How does a small helical protein grip a surface that mixes nonpolar side chains, available backbone groups and charges of both signs? This site, on a nucleotidyltransferase family protein from Actinomycetes, spreads all three over a helix, loops and strand residues, so a binder must cover the greasy parts without stranding the polar ones. Every structure and binding effect described here is predicted; none is measured.

Target sequence: MTVTITDPAGLFAELARLNLPNGNYVVCGSAALYVRGLRTRMGDLDVLTRGAAWKVAISLAMPEPALSGHGWRVNHPTHAIEFVDRWTPGWCTDHLIDTADRIDGIPFMRLGDVLAWKEAARRPKDIADIAAIRRLHRLWAGGVRGEALTC

Starting minibinder, 67 residues: RVRRFQRALRRAFEALLDLPRDVKERIARVWARSLERRLRSRDSRFSRAEARRLRRFFRRVARLLLA

The two are predicted to dock like this:
């Protein structure tokens, strides 16, 4: 019955309040593009967790099977934050967390990994995101590339 | 489907088995509130009868976990 908080400032404030153990989580999804200026809007946070961070997540709400069929998800009770213990099939949780880029003290999925993930998914809604990431890579001439790793 | 949700719920409770009793009690209370929110959601795919079955199942499994 309560309204779910979806604004970026509110979402990041709650993430900070939870004080998730460093080294045990990474922010994925559209927020990883938003923080880098590649998206102008963000309506939710996707947080990949392991270990003690996952324990915090399940203490907030009942876990459910992920919609992908891979791993578990917890929906935050008052904020549009989803915690998962596995990313989508083919992605190694440890790799994504261990290689995170810290931006303003928050770990985010590497942009190269976001690109590889979206290219593999081939979803129509990812077309603009893929183009934006590729344009940035060409401008930098360095070709940042992410890799999907199997654990 | 109710059966798929019930299987998922049982597996979730089994993941708590190694925790201290007081921690399990606290988490079960949080999960009870989460379940009710899920079942009362306008986006819920469960009929009223299905929701009653899930509530009953949840209470039974939680009781077994805490026994």
């Amino acid at each position: 019955m309560t309204v779910t908080i979806t604004d970026p400032a509110g979402l990041f404030a709650e993430l900070a309040r939870l004080n998730l153990p460093n080294g045990n989580y990474v922010v994925c999804g559209s927020a990883a593009l938003y923080v880098r200026g590649l998206r102008t809007r963000m309506g939710d946070l996707d947080v990949l967790t392991r270990g003690a961070a996952w324990k915090v997540a399940i203490s907030l709400a009942m876990p459910e099977p992920a919609l992908s069929g891979h791993g578990w998800r917890v929906n935050h009770p008052t904020h549009a934050i989803e915690f998962v213990d596995r990313w989508t099939p083919g992605w190694c949780t440890d790799h994504l967390i261990d290689t995170a880029d810290r931006i303003d003290g928050i770990p985010f999925m590497r942009l190269g990994d976001v690109l590889a993930w979206k290219e593999a998914a081939r979803r129509p809604k990812d077309i603009a995101d893929i183009a934006a990431i590729r344009r940035l890579h060409r401008l930098w001439a360095g070709g940042v590339r992410g890799e999907a790793l199997t654990c | 489907r109710v059966r798929r949700f019930q299987r998922a719920l049982r597996r979730a409770f089994e993941a708590l088995l190694d925790l201290p009793r007081d921690v399990k009690e606290r988490i079960a209370r949080v999960w009870a509130r989460s379940l009710e929110r899920r079942l009362r959601s306008r986006d819920s795919r469960f009929s009223r009868a299905e929701a009653r079955r899930l509530r009953r199942f949840f209470r039974r499994v939680a009781r077994l976990l805490l026994a």

At the start, the binder's first helix lies against target M62, P65 and W72, while its second follows the target from I58 to E64. Substitutions always refer to the binder, and each candidate is compared with the working design, the best one so far.

Imagine a candidate with A8G, L9F, S34H and L35A. Binder A8 rests on target P65, while the other three touch target M62, with S34 also hydrogen bonding to its backbone. How would affinity compare?

Predicted affinity is lower. No reliable pose emerges to explain why, though changing three neighbours of M62 at once plausibly disturbs the fit around it.

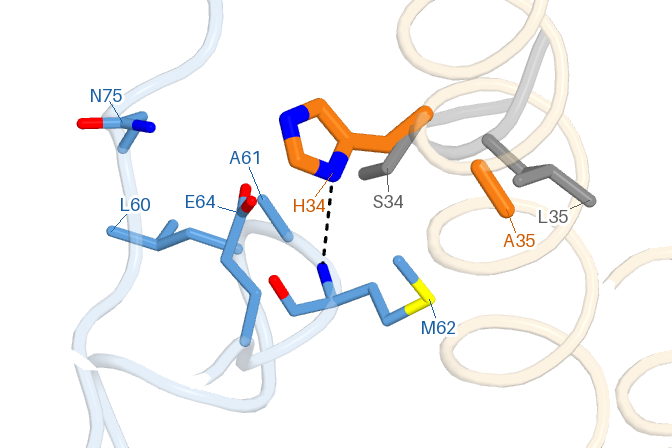
S34H and L35A near target A61, M62 and E64, with old side chains gray, new ones orange and target residues blue. In every panel, a dashed line is a polar contact in that particular model; the discussion ignores those that don't recur across predictions.

Binder L9 and L35 touch target M62, R11 lies on target W72, and V30 meets target L60. How do L9R, R11Y, V30M and L35P alter recognition?

Modelled recognition worsens, and the binder's placement is uncertain. Proline within a helix and a charge at a nonpolar contact are both reasonable suspects.

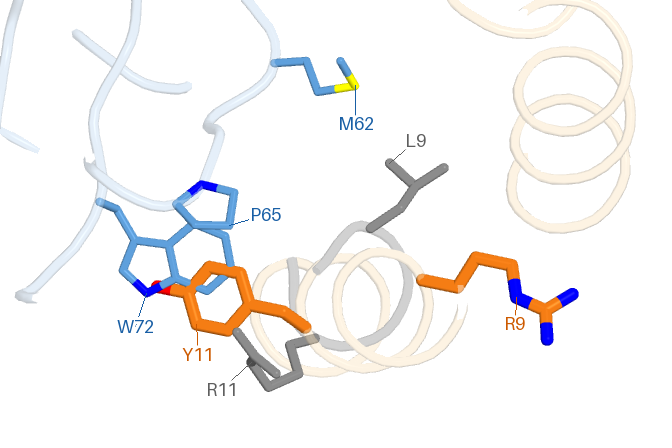
R11Y and L9R near target M62, P65 and W72, overlaid on the earlier design's pose.

Binder A15, in the first helix, has no lasting contact with the target. Does A15Q make the binder stick better?

Yes, predicted binding improves greatly, and this becomes the working design. Q15 hydrogen bonds to target W54, makes a backbone hydrogen bond to K55 and lies against W72, although binder L35 loosens from target M62. Glutamine's length and amide probably reach partners that a methyl group cannot.

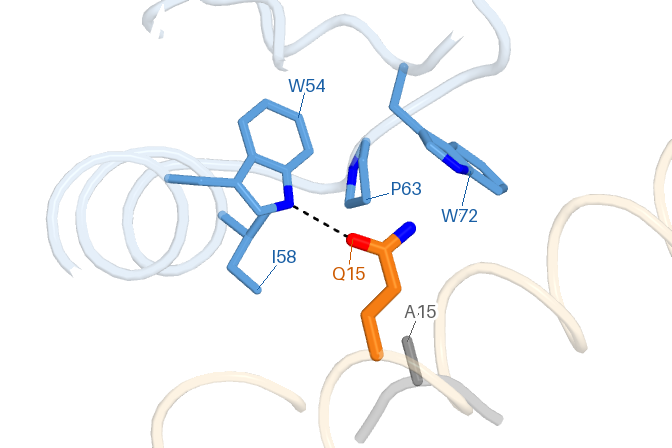
A15Q among target W54, I58, P63 and W72.

Alongside Q15 and its contacts with target W54, K55 and W72, binder L16 grazes target I58, L19 touches target K55, and R38 forms a salt bridge with target E64. True or false: Q15E, L16V, L19W and R38K together weaken binding?

True, the computed binding is much weaker. E15 keeps only the W54 bond, V16 still grazes I58, and W19 covers K55 and I58. K38 preserves the salt bridge but sits near positive target R73. Losses at position 15 may outweigh the added packing, though no substitution is isolated.

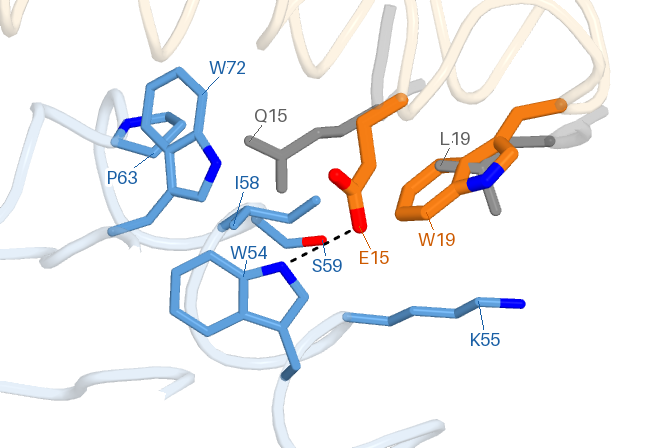
Q15E and L19W near target W54, K55, I58 and W72.

Would dropping a candidate with F5L, A8I, Q15Y and L35M mean missing a better binder? Binder F5 and L35 only brush target M62, A8 meets target P65, and Q15 links target W54, K55 and W72.

No, predicted binding declines sharply. L5 loses touch, yet I8 reaches P65 and W72, and M35 settles on M62. Y15 keeps the K55 bond, contacts target I58 and hydrogen bonds to W72 instead of W54. Losing the W54 bond may matter, but the contacts do not readily explain so large a fall.

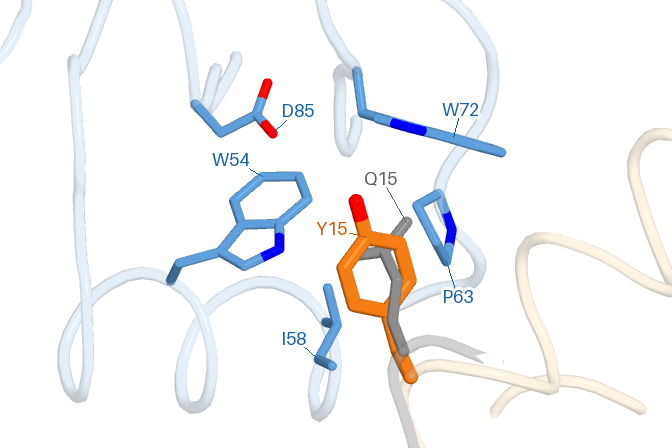
Q15Y near target W54, I58, P63 and W72.

Should A12V, Q15L, S34Q and R37A count as a gain-of-binding combination? Binder A12 sits against target P63 and W72, Q15 bonds to target W54 and K55, S34 bonds to the target's M62 backbone, and R37 skims target A61 and P77.

No, the model shows a large loss, without a dependable pose. Leucine cannot supply glutamine's side-chain hydrogen bonds, and the larger residues at 12 and 34 may crowd the interface.

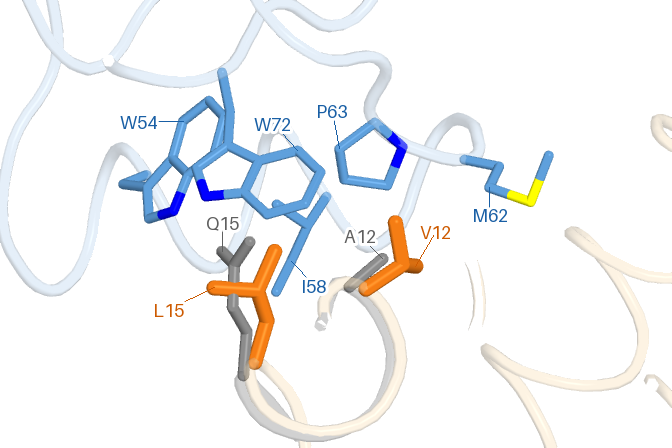
Q15L and A12V near target W54, I58, P63 and W72.

Suppose the only difference is L16M, at a first-helix leucine that just reaches target I58. Where would affinity land?

It is predicted to be lower. M16 holds no stable target contact, suggesting that branched leucine fills this edge of the interface better than flexible methionine.

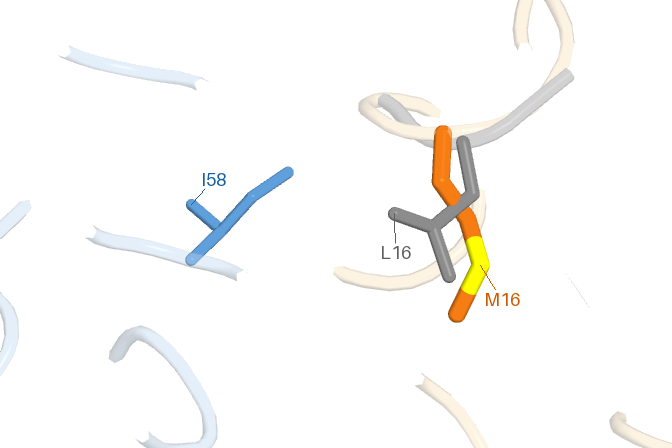
L16M beside target I58.

Binder V30, in the second helix, leans on target L60. What does V30A do to recognition?

Recognition is computed to worsen. A30 only skims target S59 and L60, and binder Q15 loses its packing against target W72. Removing two methyl groups probably costs useful nonpolar contact.

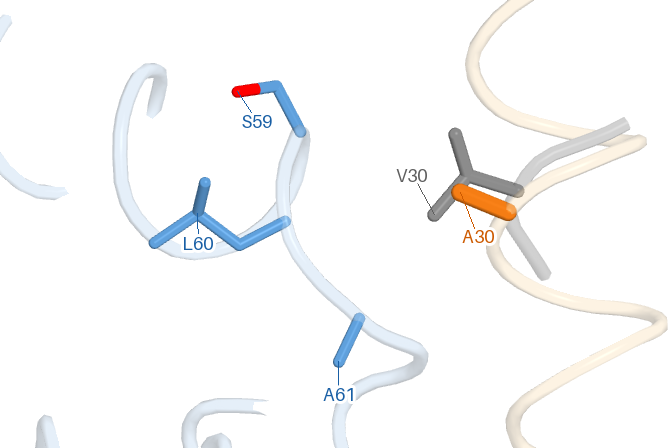
V30A beside target S59, L60 and A61.

Binder R11 touches target W72, L16 grazes target I58, and the loop residue D18 pairs with target K55. Binder W31 hydrogen bonds to the target backbone at I58 and A61 while covering A61, M62 and P63. Do R11S, L16T, D18N and W31I tighten binding?

No, predicted binding is far worse, with no trustworthy pose. Isoleucine lacks tryptophan's broad ring and NH donor, and asparagine cannot form a salt bridge; either could contribute.

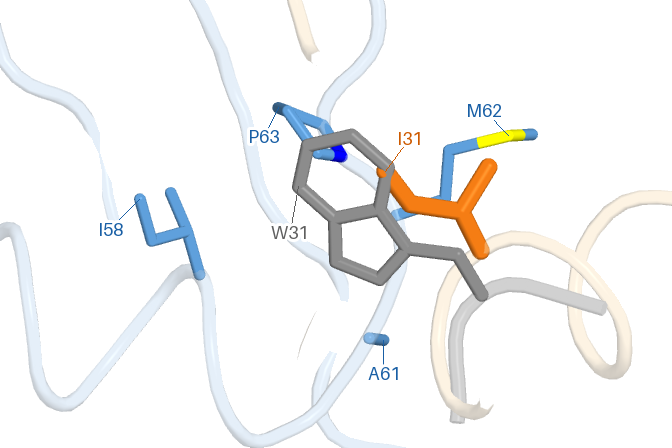
W31I near target I58, A61, M62 and P63, overlaid on the earlier design's pose.

True or false: L16Y, S34G, R37N and R38N make a weaker binder? Binder L16 lightly touches target I58, as R37 does target A61 and P77; S34 bonds to the target's M62 backbone, and R38 pairs with target E64.

True, and by a wide predicted margin. The pose is unresolved, but removing both a hydroxyl and a positive charge probably undoes two polar links, while glycine may loosen the second helix.

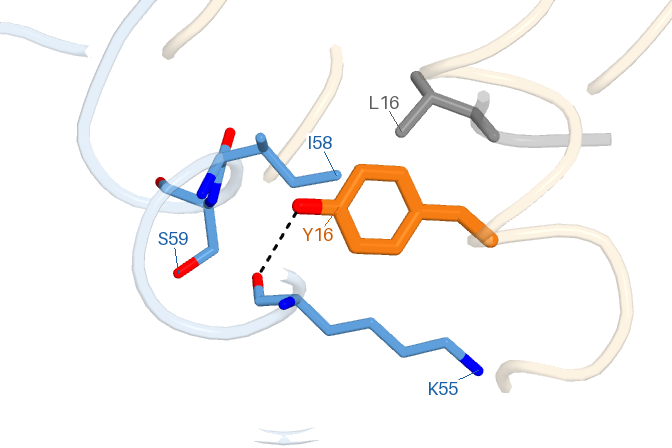
L16Y near target K55, I58 and S59.

Would skipping F5Y, R11Q, A12G and V30A mean overlooking a better binder? Binder F5 brushes target M62, R11 lies on target W72, A12 meets target P63 and W72, and V30 touches target L60.

Yes, it is predicted to bind better, and all four substitutions enter the working design. Y5 spreads over target M62, E64 and P65 and hydrogen bonds to E64. Q11 both touches and hydrogen bonds to W72, while G12 and A30 make only glancing contacts.

Elsewhere, binder R4 gains target P65, R7 gains target W72, and A8 shifts from target P65 to P63, while Q15 loses its K55 bond and W72 packing. The first helix seems to reseat itself. Since V30A alone is unfavorable, the other substitutions probably compensate, but their shares cannot be separated.

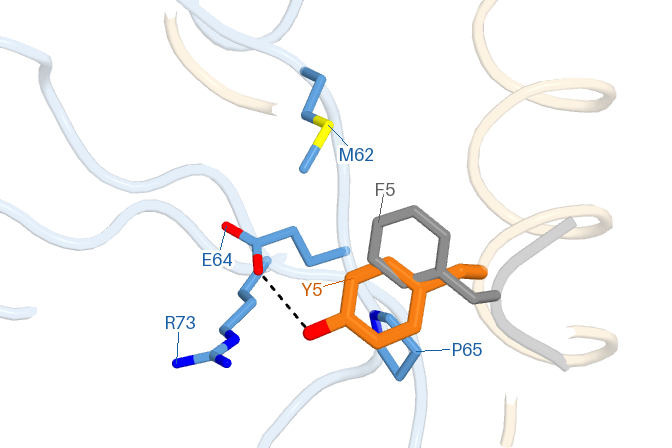
F5Y near target M62, E64, P65 and R73, with the old binder overlaid on the new pose.

Is a candidate with L9M, Q11E, F13L and F57I a gain-of-binding variant? Binder L9 touches target M62 and Q11 bonds to target W72; neither F13 nor the third-helix F57 steadily touches the target.

Yes, it gains predicted binding and becomes the working design. M9 and E11 keep their predecessors' contacts, and L13 and I57 still make none, so the contacts leave the gain unexplained. Altered packing within the binder is one possibility.

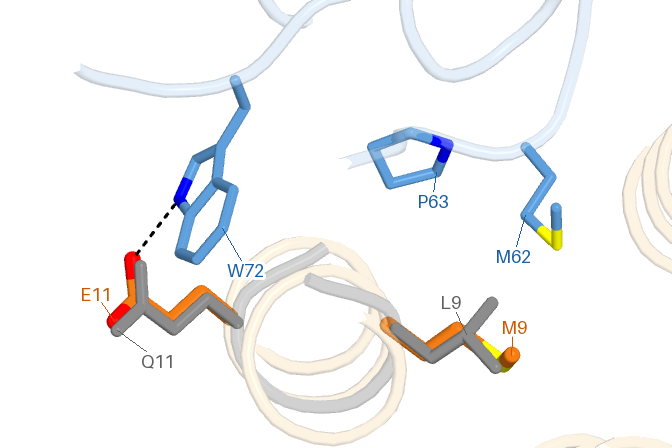
Q11E and L9M near target M62, P63 and W72.

Picture R7I, D18Q, L19Y and S34L together. Binder R7 lies on target W72, D18 and L19 engage target K55 through charge and packing, and S34 bonds to the target's M62 backbone. How would affinity compare?

Computed affinity is much lower, and no convincing pose appears. Likely costs are neutralizing the partner of K55 and putting leucine where a small hydroxyl meets the backbone.

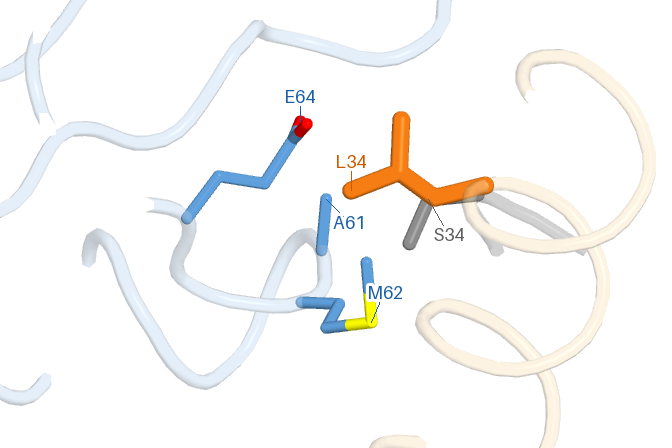
S34L near target A61, M62 and E64, overlaid on the earlier design's pose.

How does recognition respond to R4Y, R7G, I27Y and R37Y? Binder R4, R7 and I27 rest on target P65, W72 and S59 respectively, and R37 grazes target P77.

Predicted recognition deteriorates greatly. With no secure pose, the cause is uncertain: three new aromatic rings may fit poorly, and glycine removes a side chain from W72.

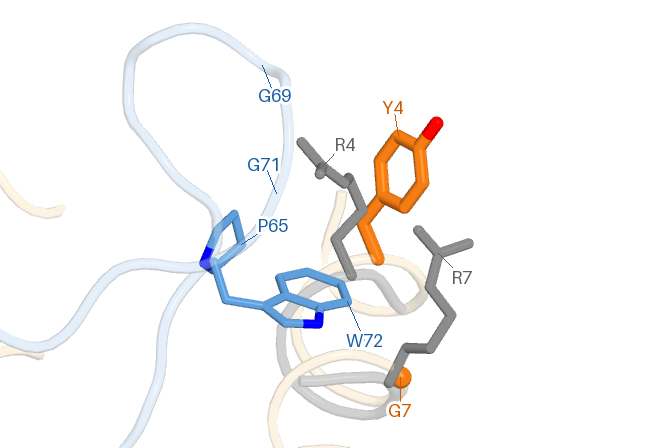
R4Y and R7G near target P65, G69 and W72, overlaid on the earlier design's pose.

Do A8Q, L19F, W31Y and L35V give a firmer hold? Binder A8 nestles against target P63, E64 and W72, L19 touches target K55, and L35 touches target M62. Binder W31 covers target A61 to P63 and bonds to the backbone at I58 and A61.

No, the modelled hold is far weaker and the pose unreliable. Glutamine may be too large for position 8, and tyrosine presents its donor with a different geometry from tryptophan's.

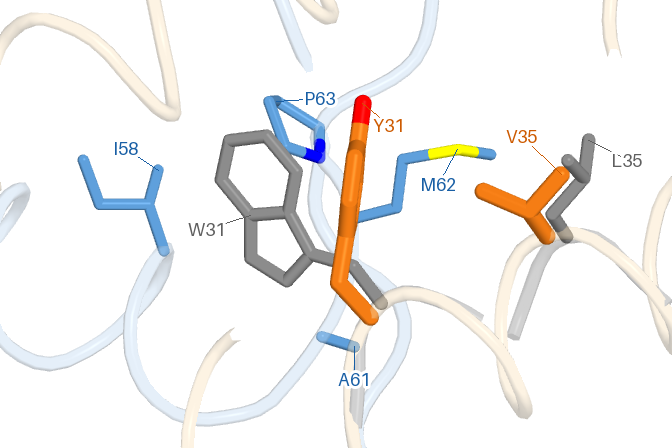
W31Y and L35V near target I58, A61, M62 and P63, overlaid on the earlier design's pose.

Binder E11 hydrogen bonds to target W72, L16 now sits against target I58, L35 meets target M62, and R37 skims target P77. True or false: E11L, L16F, L35I and R37A weaken binding?

True, predicted binding falls steeply, and the complex cannot be placed with confidence. Leucine forfeits the side-chain bond at 11, and the reshaped nonpolar residues may fit less well.

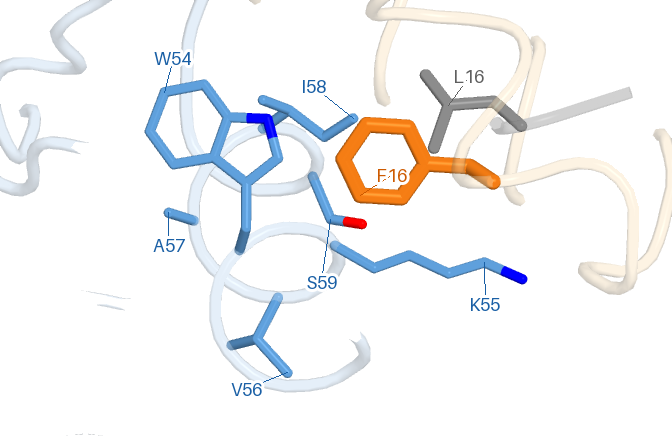
L16F near target W54, K55, I58 and S59, overlaid on the earlier design's pose.

Binder G12 makes only faint contact with target I58. Would leaving out G12L mean passing up a better binder?

No, computed binding declines greatly. L12 reaches target P63 and binder S34 gains packing on target M62, but binder R7 loses target W72, and A8 loses target P63 and E64. The added bulk probably props the first helix away from the surface.

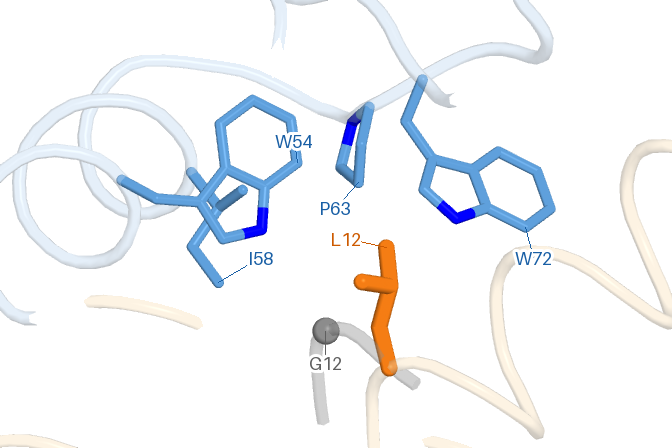
G12L among target W54, I58, P63 and W72.

Do R7I, A8W, L19Q and R37F amount to a gain of binding? Binder R7 and A8 share target W72, A8 also meets target P63 and E64, L19 touches target K55, and R37 brushes target P77.

No, they bring a large predicted loss and no well-defined pose. Tryptophan in alanine's snug position is a plausible cause, though it is not tested alone.

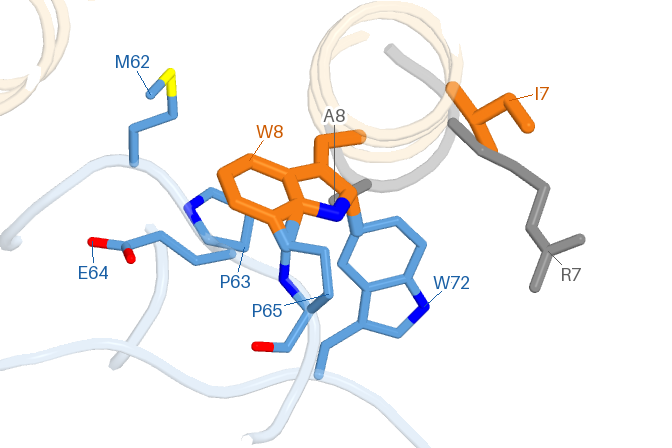
A8W and R7I near target P63, E64, P65 and W72.

The best design overall carries F5Y, L9M, R11E, A12G, F13L, A15Q, V30A and F57I. It is predicted to bind far better than the start, with a confidently modelled interface.

Final sequence: RVRRYQRAMREGLEQLLDLPRDVKERIARAWARSLERRLRSRDSRFSRAEARRLRRIFRRVARLLLA

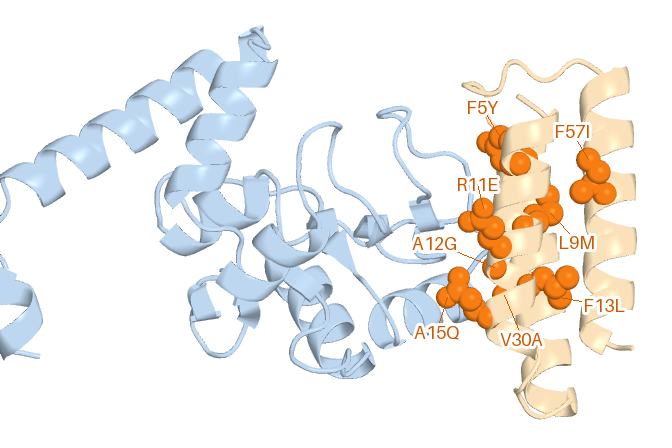
The whole final complex, with the target pale blue, the binder pale orange and side chains that differ from the start as orange spheres.

On the binder's first helix, the predictions favor glutamine at 15, the one substitution shown to help on its own. Its partners shift, and in the final model it touches target I58 and makes a backbone hydrogen bond to K55. They also favor small residues at 8 and 12, near target P63, with the clearest evidence at 12. Around these, Y5 hydrogen bonds to target E64 and E11 to target W72, although both arrive in groups of substitutions, while R4 and R7 lie on target P65 and W72.

On the second helix, the favored design keeps W31 and S34 as donors to the target backbone. Nonpolar binder M9 and L35 flank target M62, L16 meets target I58, and salt bridges join binder D18 to target K55 and binder R38 to target E64. Support for most of these comes from modelled contacts and combined substitutions. Single substitutions favor leucine over methionine at 16 and valine over alanine at 30, despite the final A30.

The predictions argue against bulk at 8, 12 and 34, against stripping the polar links, and against glycine or proline in the second helix, though only bulk at 12 is tested alone. Above all, they favor a close fit with well-placed hydrogen bonds over larger side chains that merely add contact.